# Tuning a minibinder against a GCN5-related N-acetyltransferase

The starting design is a 91-residue minibinder that lays its fourth strand alongside a strand of the target and rests its helix against a target helix. The target is a GCN5-related N-acetyltransferase from Pedosphaera parvula. All structures and binding effects here are inferred by computation, not observed in experiments.

Target sequence: MIAAELRTRIEAFNERVVGALNTREIVLTVRDDAGNLIAGLTGEMFWNVLHVDVLWVDENHRDKNHGTELLKHAEHLAADQSCEAVYLSTFGFQAPGFYSKQGYNVIGDLPDVPKHSMRRWFWKRLPSPAV

Starting design: MKEKETRTLESKIKDKDGNELTVRAEVLIEKEDGEYSLRNGKVEVNGKKVKMPPLSVTIKSKDKIDIDDLYNFIKRALERLILKYLEDLKQ

Predicted starting complex, target first:
């Protein structure tokens, strides 16, 4: 209750200053012919940015570029929806090099989270869409 | 309120070698309570079915989303996937 009230109060201030949040939740999935989930991406668009929350590819399908394709689809969807940037974080024990190869730039690291690893934030500027 | 619609995608694209490909697919569109879901059905290239995993996209918004924009998104996504699929067959 109080946490939701505090969130409401700060969001009202933010909207007065920079305009409506207009949060749009997205889910992109790829499934095989049997309906099994091969890969998925979740995220949210708000203001002029996409935040990618989850990008997952089934371990038996990781050599098929599903992660690259889903990330690019999310970038294109975000650009079509007037987003100008994408940001996300990943952990050192995952595959942070993947995002660098996709043209993402490092914003910064939180060291030792989890212990002996780190959390790295990335961002990428989106091009303006052709129609 | 649950709304369902099917649109027929038909598009001409070019592969890396400049060959023209005619793409055809059915796009299933569902709309319910601010949630929009789009999914492609079977894809044909030059009249022949191809085995591609269908792409689904769901977007949830308080504000109305222009369905034509979402349709154009999946159309472009399918065009890119088809080109990649055909290029992979050459390997």
């Amino acid at each position: 209750m109080i946490a939701a009230e505090l969130r409401t109060r700060i969001e009202a201030f933010n909207e007065r200053v920079v305009g409506a949040l207009n949060t749009r939740e997205i889910v992109l999935t790829v499934r095989d012919d049997a309906g099994n989930l091969i890969a998925g991406l979740t995220g949210e668009m708000f203001w002029n940015v996409l935040h990618v929350d989850v990008l997952w590819v089934d371990e038996n399908h990781r050599d098929k570029n599903h992660g690259t394709e889903l990330l690019k689809h999310a970038e294109h969807l975000a650009a079509d929806q007037s987003c100008e940037a994408v940001y996300l974080s990943t952990f050192g024990f995952q595959a942070p090099g993947f995002y660098s190869k996709q043209g993402y730039n490092v914003i910064g690291d939180l060291p030792d989270v989890p212990k002996h690893s780190m959390r790295r934030w990335f961002w990428k500027r989106l091009p303006s869409p052709a129609v | 309120m649950k709304e369902k619609e099917t649109r027929t995608l038909e598009s001409k694209i070019k592969d890396k070698d400049g060959n023209e490909l005619t793409v055809r697919a059915e796009v299933l569109i569902e709309k319910e309570d601010g949630e929009y879901s789009l999914r492609n059905g079977k894809v044909e290239v030059n009249g022949k079915k191809v085995k591609m995993p269908p792409l689904s996209v769901t977007i949830k918004s308080k504000d109305k989303i222009d369905i034509d924009d979402l349709y154009n998104f999946i159309k472009r996504a399918l065009e890119r996937l088809i080109l990649k699929y055909l290029e992979d067959l050459k390997q």

Residues belong to the binder unless marked as the target's. Along the strand, S56, T58 and K60 form backbone hydrogen bonds with target T29, V27 and E25. On the helix, F73 nestles among target H73, H76 and L77, while R76 forms a salt bridge with target D80. Each trial edits the incumbent, the best design so far, and is judged against it. Edits carry forward only when they produce a new incumbent.

## The helix face and the paired strand

Problem 1. L70, on the helix, grazes target L77 and Q81. How does predicted binding shift, if at all, with L70->T?

Solution. It shifts sharply downward, and the binder cannot be placed reliably on the target. Since leucine makes so little direct contact, its role may be to support the binder's own fold.

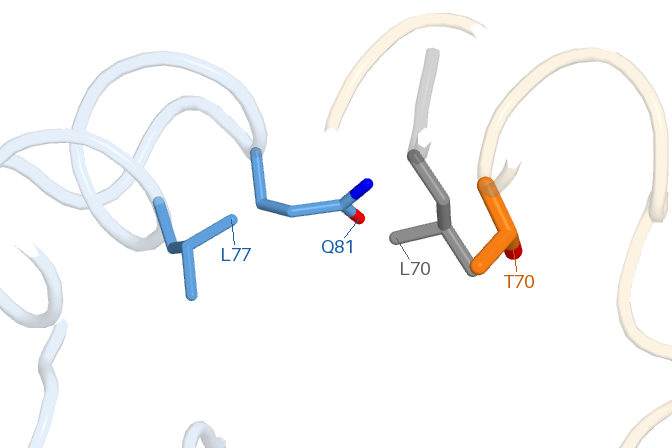
L70->T beside target L77 and Q81, with the old side chain gray, the new one orange and target residues blue. Only one of the repeated predictions is pictured each time, with dashes for its possible hydrogen bonds; the text goes by what most predictions agree on, which may be fewer bonds.

Problem 2. P54, on the strand, brushes target T29, V30 and R31. Is P54->T likely to hurt the interaction?

Solution. No, it is predicted to help greatly, and T54 enters the incumbent. It forms a backbone hydrogen bond with target R31, although L81 loses touch with target E69 and H73. Proline lacks a backbone NH, so strand-friendly threonine probably lets the pairing extend.

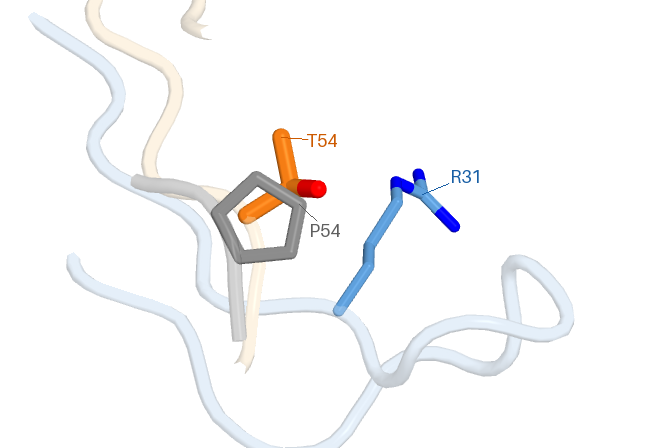
P54->T with target R31.

Problem 3. K60 pairs with target E25, S61 lies against target R24, and F73 meets target H73, H76 and L77. Is modelled binding worse or better with K60->G, S61->N and F73->M?

Solution. Far worse. G60 and N61 preserve the old contacts, but M73 keeps only target L77. Losing the aromatic ring beside the histidines is a plausible cause, though glycine may also loosen the strand.

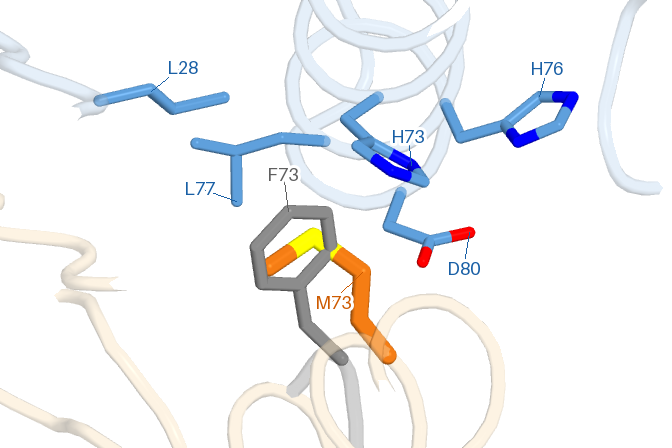
F73->M among target L28, H73, H76, L77 and D80.

Problem 4. T58 pairs with target V27, R76 bridges to target D80, and R80 leans on target H76. Up, down or flat: how do T58->S, R76->K and R80->L affect computed binding?

Solution. Roughly flat. S58 keeps the backbone bond, L80 settles against target H73, and K76 finds no lasting partner. The salt bridge seems dispensable in this combination.

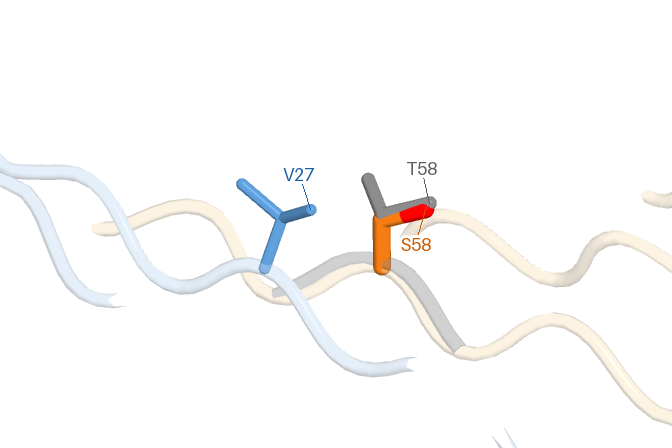
T58->S with target V27.

## The loop and its neighbors

Problem 5. S61 touches target R24, D69 has no stable target contact, and L70 skims target L77 and Q81. Which way, if any, does predicted binding move with S61->W, D69->F and L70->Q?

Solution. Steeply downward. W61 stays on target R24 and F69 reaches target D80 and Q81, but F73 leaves target H73 and H76, and P53 leaves target I38. As in trial 1, a polar replacement for L70 is suspect, though here it is not isolated.

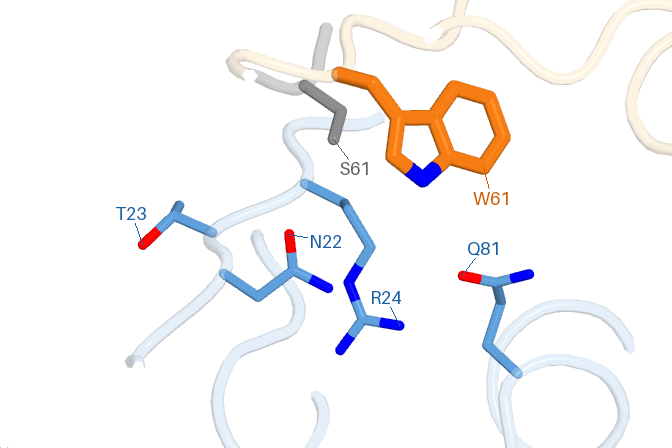
S61->W near target N22, T23, R24 and Q81.

Problem 6. I65, in the loop, only just reaches target Q81. Should we expect I65->T to hurt the interaction?

Solution. Yes, predicted binding weakens. T65 has no steady partner on the target, and P53 loses target I38. Isoleucine may help seat the loop through hydrophobic packing that a smaller, polar residue cannot supply.

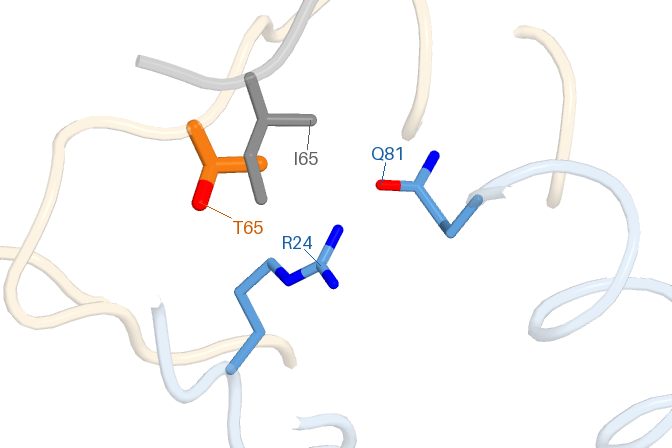
I65->T with target R24 and Q81.

Problem 7. S56 pairs with target T29, I59 rests on target R24 and I26, and D63 grazes target N22. Is computed binding better or worse with S56->Y, I59->N and D63->H?

Solution. Much worse, and the binder shifts position. Y56 keeps its backbone bond and adds target R31, while H63 presses against target N22. However, N59 merely brushes target R24 and E25, P53 loses target I38, and F73 loses target H76. Removing hydrophobic I59 may unseat the strand, although the other edits could contribute.

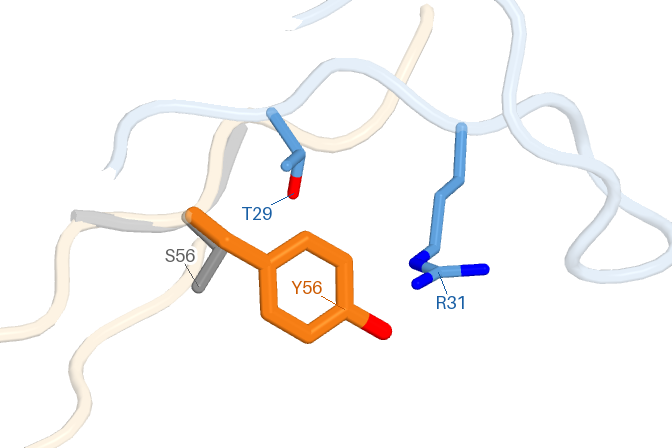
S56->Y with target T29 and R31.

Problem 8. K62, in the loop, lightly touches target T23. Is predicted binding up, down or flat with K62->Y?

Solution. Essentially flat. Tyrosine makes the same faint contact, suggesting that this position is too peripheral for the swap to matter.

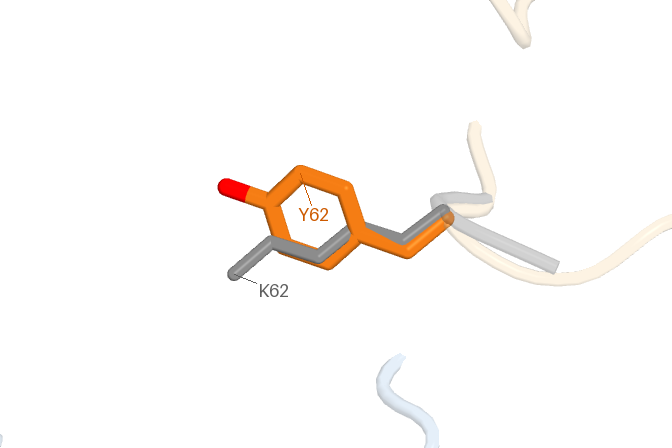
K62->Y, with no target residue close enough to draw.

## Side chains along the strand and helix

Problem 9. N40, on the third strand, has no regular target contact, while R76 bridges to target D80 and R80 meets target H76. How does modelled binding respond to N40->R, R76->S and R80->S?

Solution. It shifts downward. None of the new residues holds on to the target. Trial 4 tolerates losing the salt bridge, so the cost may come from shortening both helix side chains, or from R40.

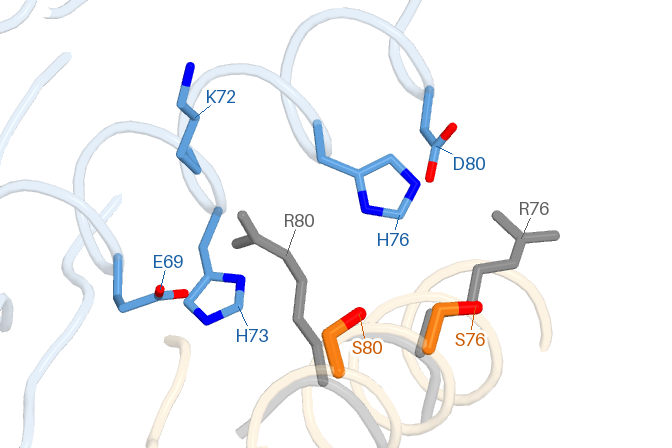
R80->S and R76->S facing target E69, K72, H73, H76 and D80.

Problem 10. V57 sits against target L28, I59 against target R24 and I26, and R80 against target H76. Are V57->I, I59->H and R80->W likely to harm the interaction?

Solution. Yes, the predicted loss is large, and the binder docks differently. I57 only skims target E25 and I26. H59 contacts target N22 and hydrogen-bonds to target R24, and W80 covers target H73 and H76. As in trial 7, a polar residue replaces I59 and the pose changes, which suggests, without proving, that I59 anchors the strand.

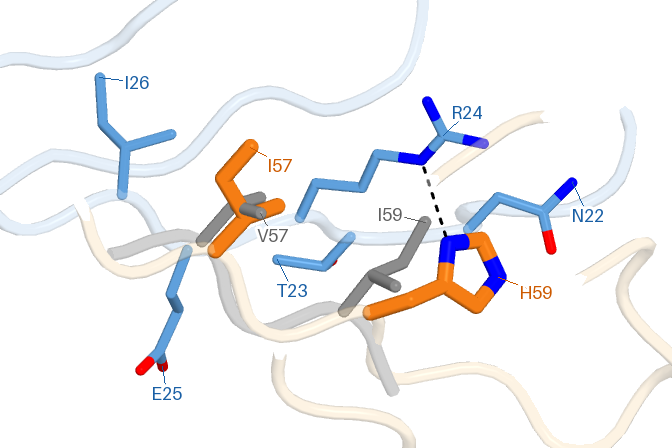
I59->H and V57->I near target N22 through I26, with the old binder laid onto the new pose.

Problem 11. S56 shares a backbone hydrogen bond with target T29. Is predicted binding worse or better with S56->K?

Solution. Better, so K56 joins T54 in the incumbent. The backbone bond persists and P53 loses target I38. These contacts do not explain the gain.

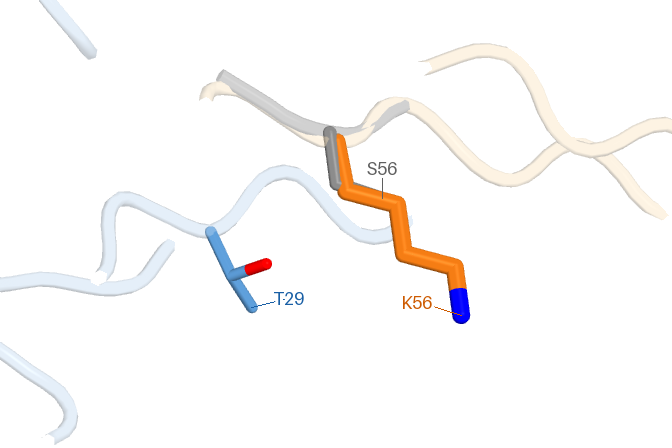
S56->K with target T29.

Problem 12. In this incumbent, R80 lies against target H73. Up, down or flat: what does R80->S do to computed binding?

Solution. About flat. Serine hydrogen-bonds to target E69, perhaps offsetting the lost packing. This suggests that the same edit is not solely responsible for the decline in trial 9.

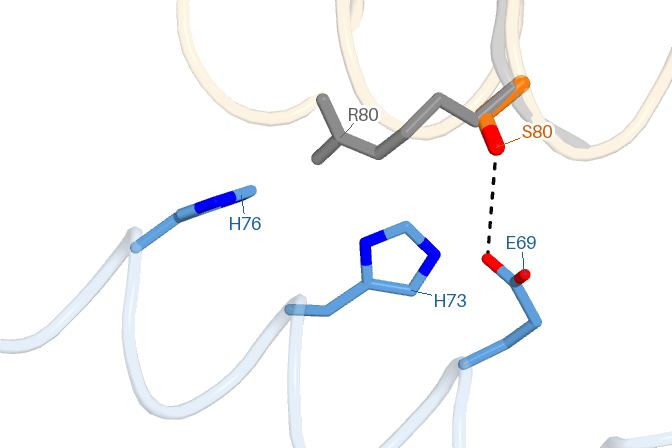
R80->S with target E69, H73 and H76.

Problem 13. K56 pairs through its backbone with target T29. How does predicted binding shift, if at all, with K56->T?

Solution. It hardly shifts, and K56 stays. Threonine retains the bond, and I59 picks up contact with target R24. Lysine's advantage over serine therefore seems not to require a positive charge.

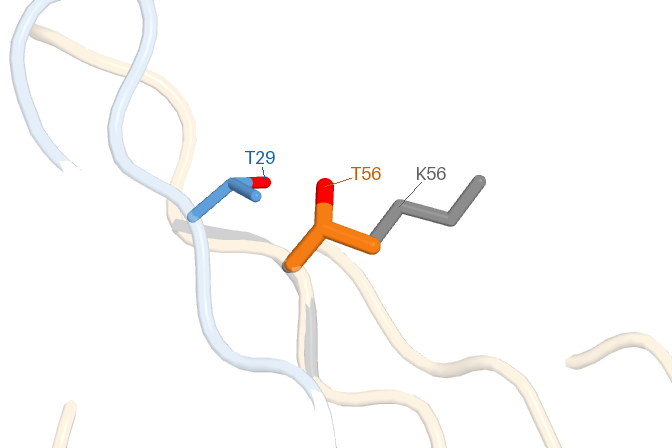
K56->T with target T29.

Problem 14. T58 makes a backbone hydrogen bond with target V27. Is T58->I likely to hurt the interaction?

Solution. No, it is expected to stay about the same. Isoleucine makes the same bond, so the threonine hydroxyl appears unnecessary.

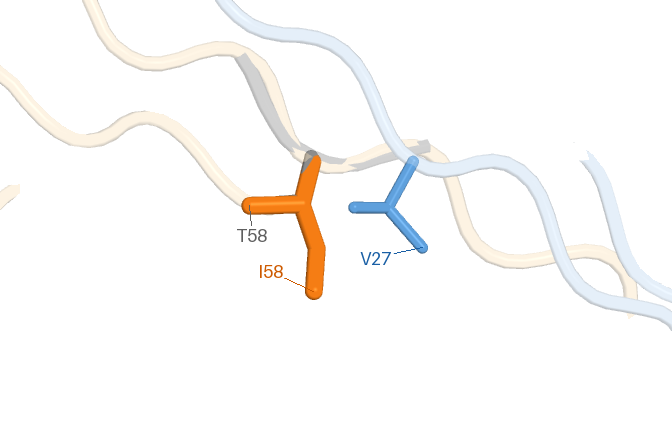
T58->I with target V27.

Problem 15. F73 fits against target H73, H76 and L77. Is modelled binding better or worse with F73->V?

Solution. Worse. Valine touches target L77 and D80 but misses the histidines. Elsewhere, I59 trades target L77 for target R24, which I65 also reaches. Methionine misses the same histidines in trial 3, so a broad aromatic face probably suits this patch.

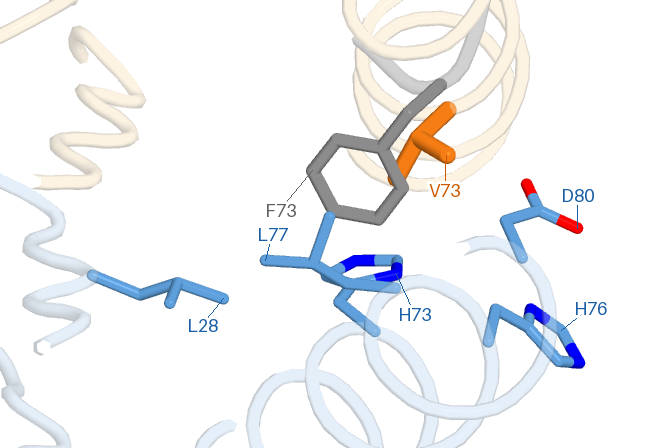
F73->V among target L28, H73, H76, L77 and D80.

Problem 16. T54 pairs with target R31, while L55 and R80 both contact target H73. Does predicted binding go up, go down or stay flat with T54->Y, L55->I and R80->T?

Solution. Far down. Y54 keeps the pairing, lies against target D32 and D33, and hydrogen-bonds to the latter. K42 gains a salt bridge to target D33, P53 meets target I38, and I65 meets target R24. Yet I55 only grazes target T29, T80 scarcely reaches target E69, and F73 loses target H76. The looser hold on the target helix plausibly outweighs the additions, though no single edit can be blamed.

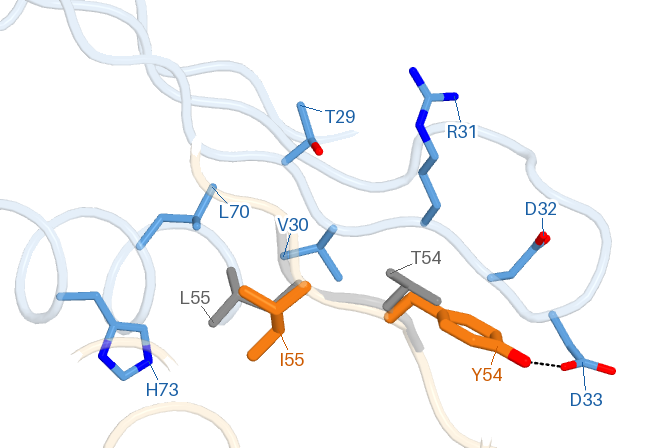
T54->Y and L55->I with target T29 through D33, L70 and H73.

Problem 17. K56 is hydrogen-bonded to the backbone of target T29. How does computed binding respond to K56->Y?

Solution. It shifts downward. Tyrosine keeps the bond and adds contact with target R31, as in trial 7. The contacts offer no clear reason for the decline.

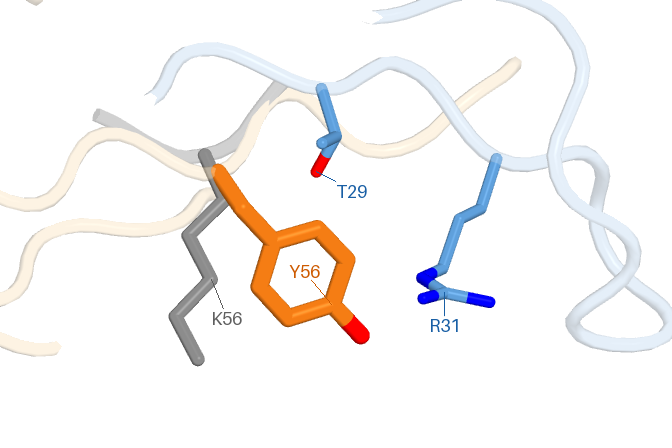
K56->Y with target T29 and R31.

Problem 18. T58 pairs with target V27. Would T58->V be expected to hurt the interaction?

Solution. No, predicted binding is about unchanged, and the backbone bond remains. With serine and isoleucine also tolerated, this position seems to work mainly through its backbone.

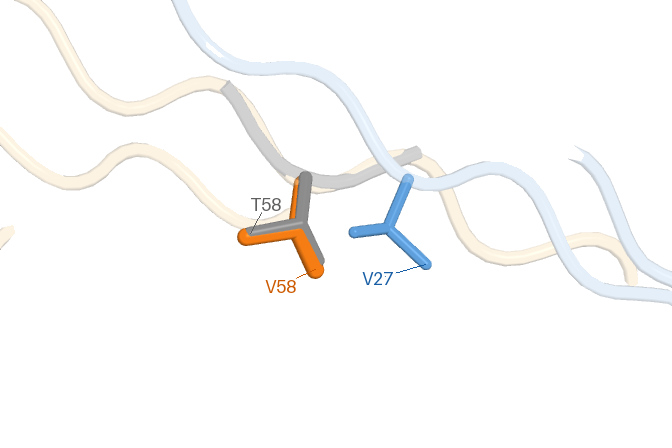
T58->V with target V27.

Problem 19. V57 now only brushes target V27, L28 and L77, T58 pairs with target V27, and L81 has no lasting target contact. Is predicted binding worse or better with V57->L, T58->I and L81->F?

Solution. Better, and all three edits enter the incumbent. L57 fits against target L28 and L77, F81 reaches target V30, and I58 keeps the backbone bond. I59 exchanges target L77 for target R24. Because T58->I alone is neutral, the gain probably comes from fuller hydrophobic packing by L57, F81 or both.

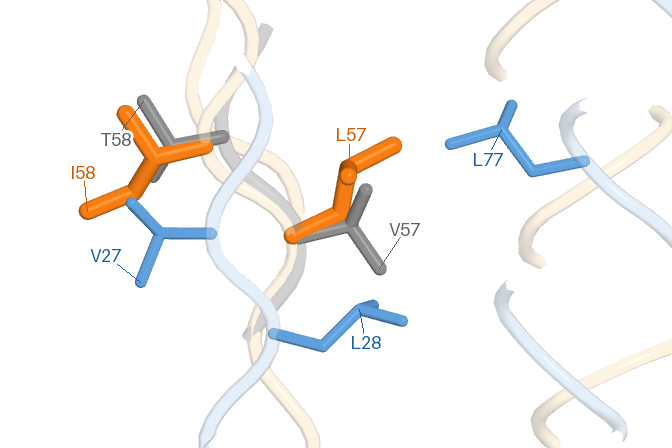
V57->L and T58->I with target V27, L28 and L77.

## The whole interface

The overall best design carries P54->T, S56->K, V57->L, T58->I and L81->F. It is predicted to bind far better than the start, and its interface is modelled with confidence.

Final design: MKEKETRTLESKIKDKDGNELTVRAEVLIEKEDGEYSLRNGKVEVNGKKVKMPTLKLIIKSKDKIDIDDLYNFIKRALERFILKYLEDLKQ

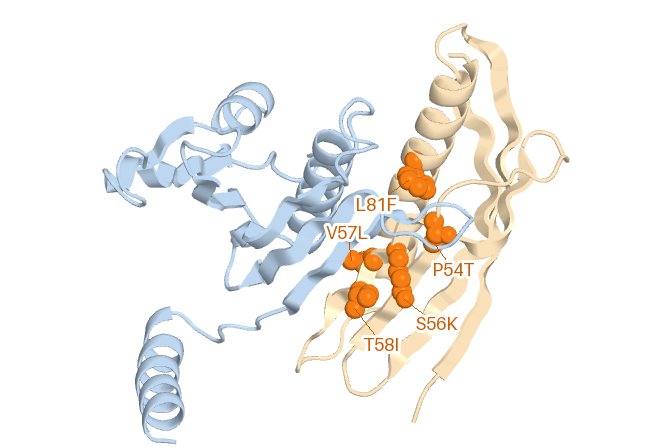
The final complex, with the target pale blue, the binder pale orange and side chains that differ from the start as orange spheres.

The predictions favor a binder strand whose positions 54, 56, 58 and 60 pair with the backbone of target R31, T29, V27 and E25. Threonine suits position 54 much better than proline. Position 56 does best with lysine or threonine, while position 58 accepts threonine, valine or isoleucine about equally.

They also favor hydrophobic side chains spanning the target's strand and helix: L55 on target H73, L57 on target L28 and L77, I59 on target R24 and I26, and F81 on target V30. Aromatic F73 covers target H73, H76 and L77. Around this patch, R76 bridges to target D80, R80 hydrogen-bonds to target H76, and K84 bonds to the backbone of target K64, although positions 76 and 80 tolerate some change.

The predictions argue against valine at 73, tyrosine at 56, and threonine in place of I65 or L70, even though those last residues start with little target contact. Combined edits also cast doubt on polar residues at 59, and on gaining contacts with the target's loops at the expense of packing against its helix.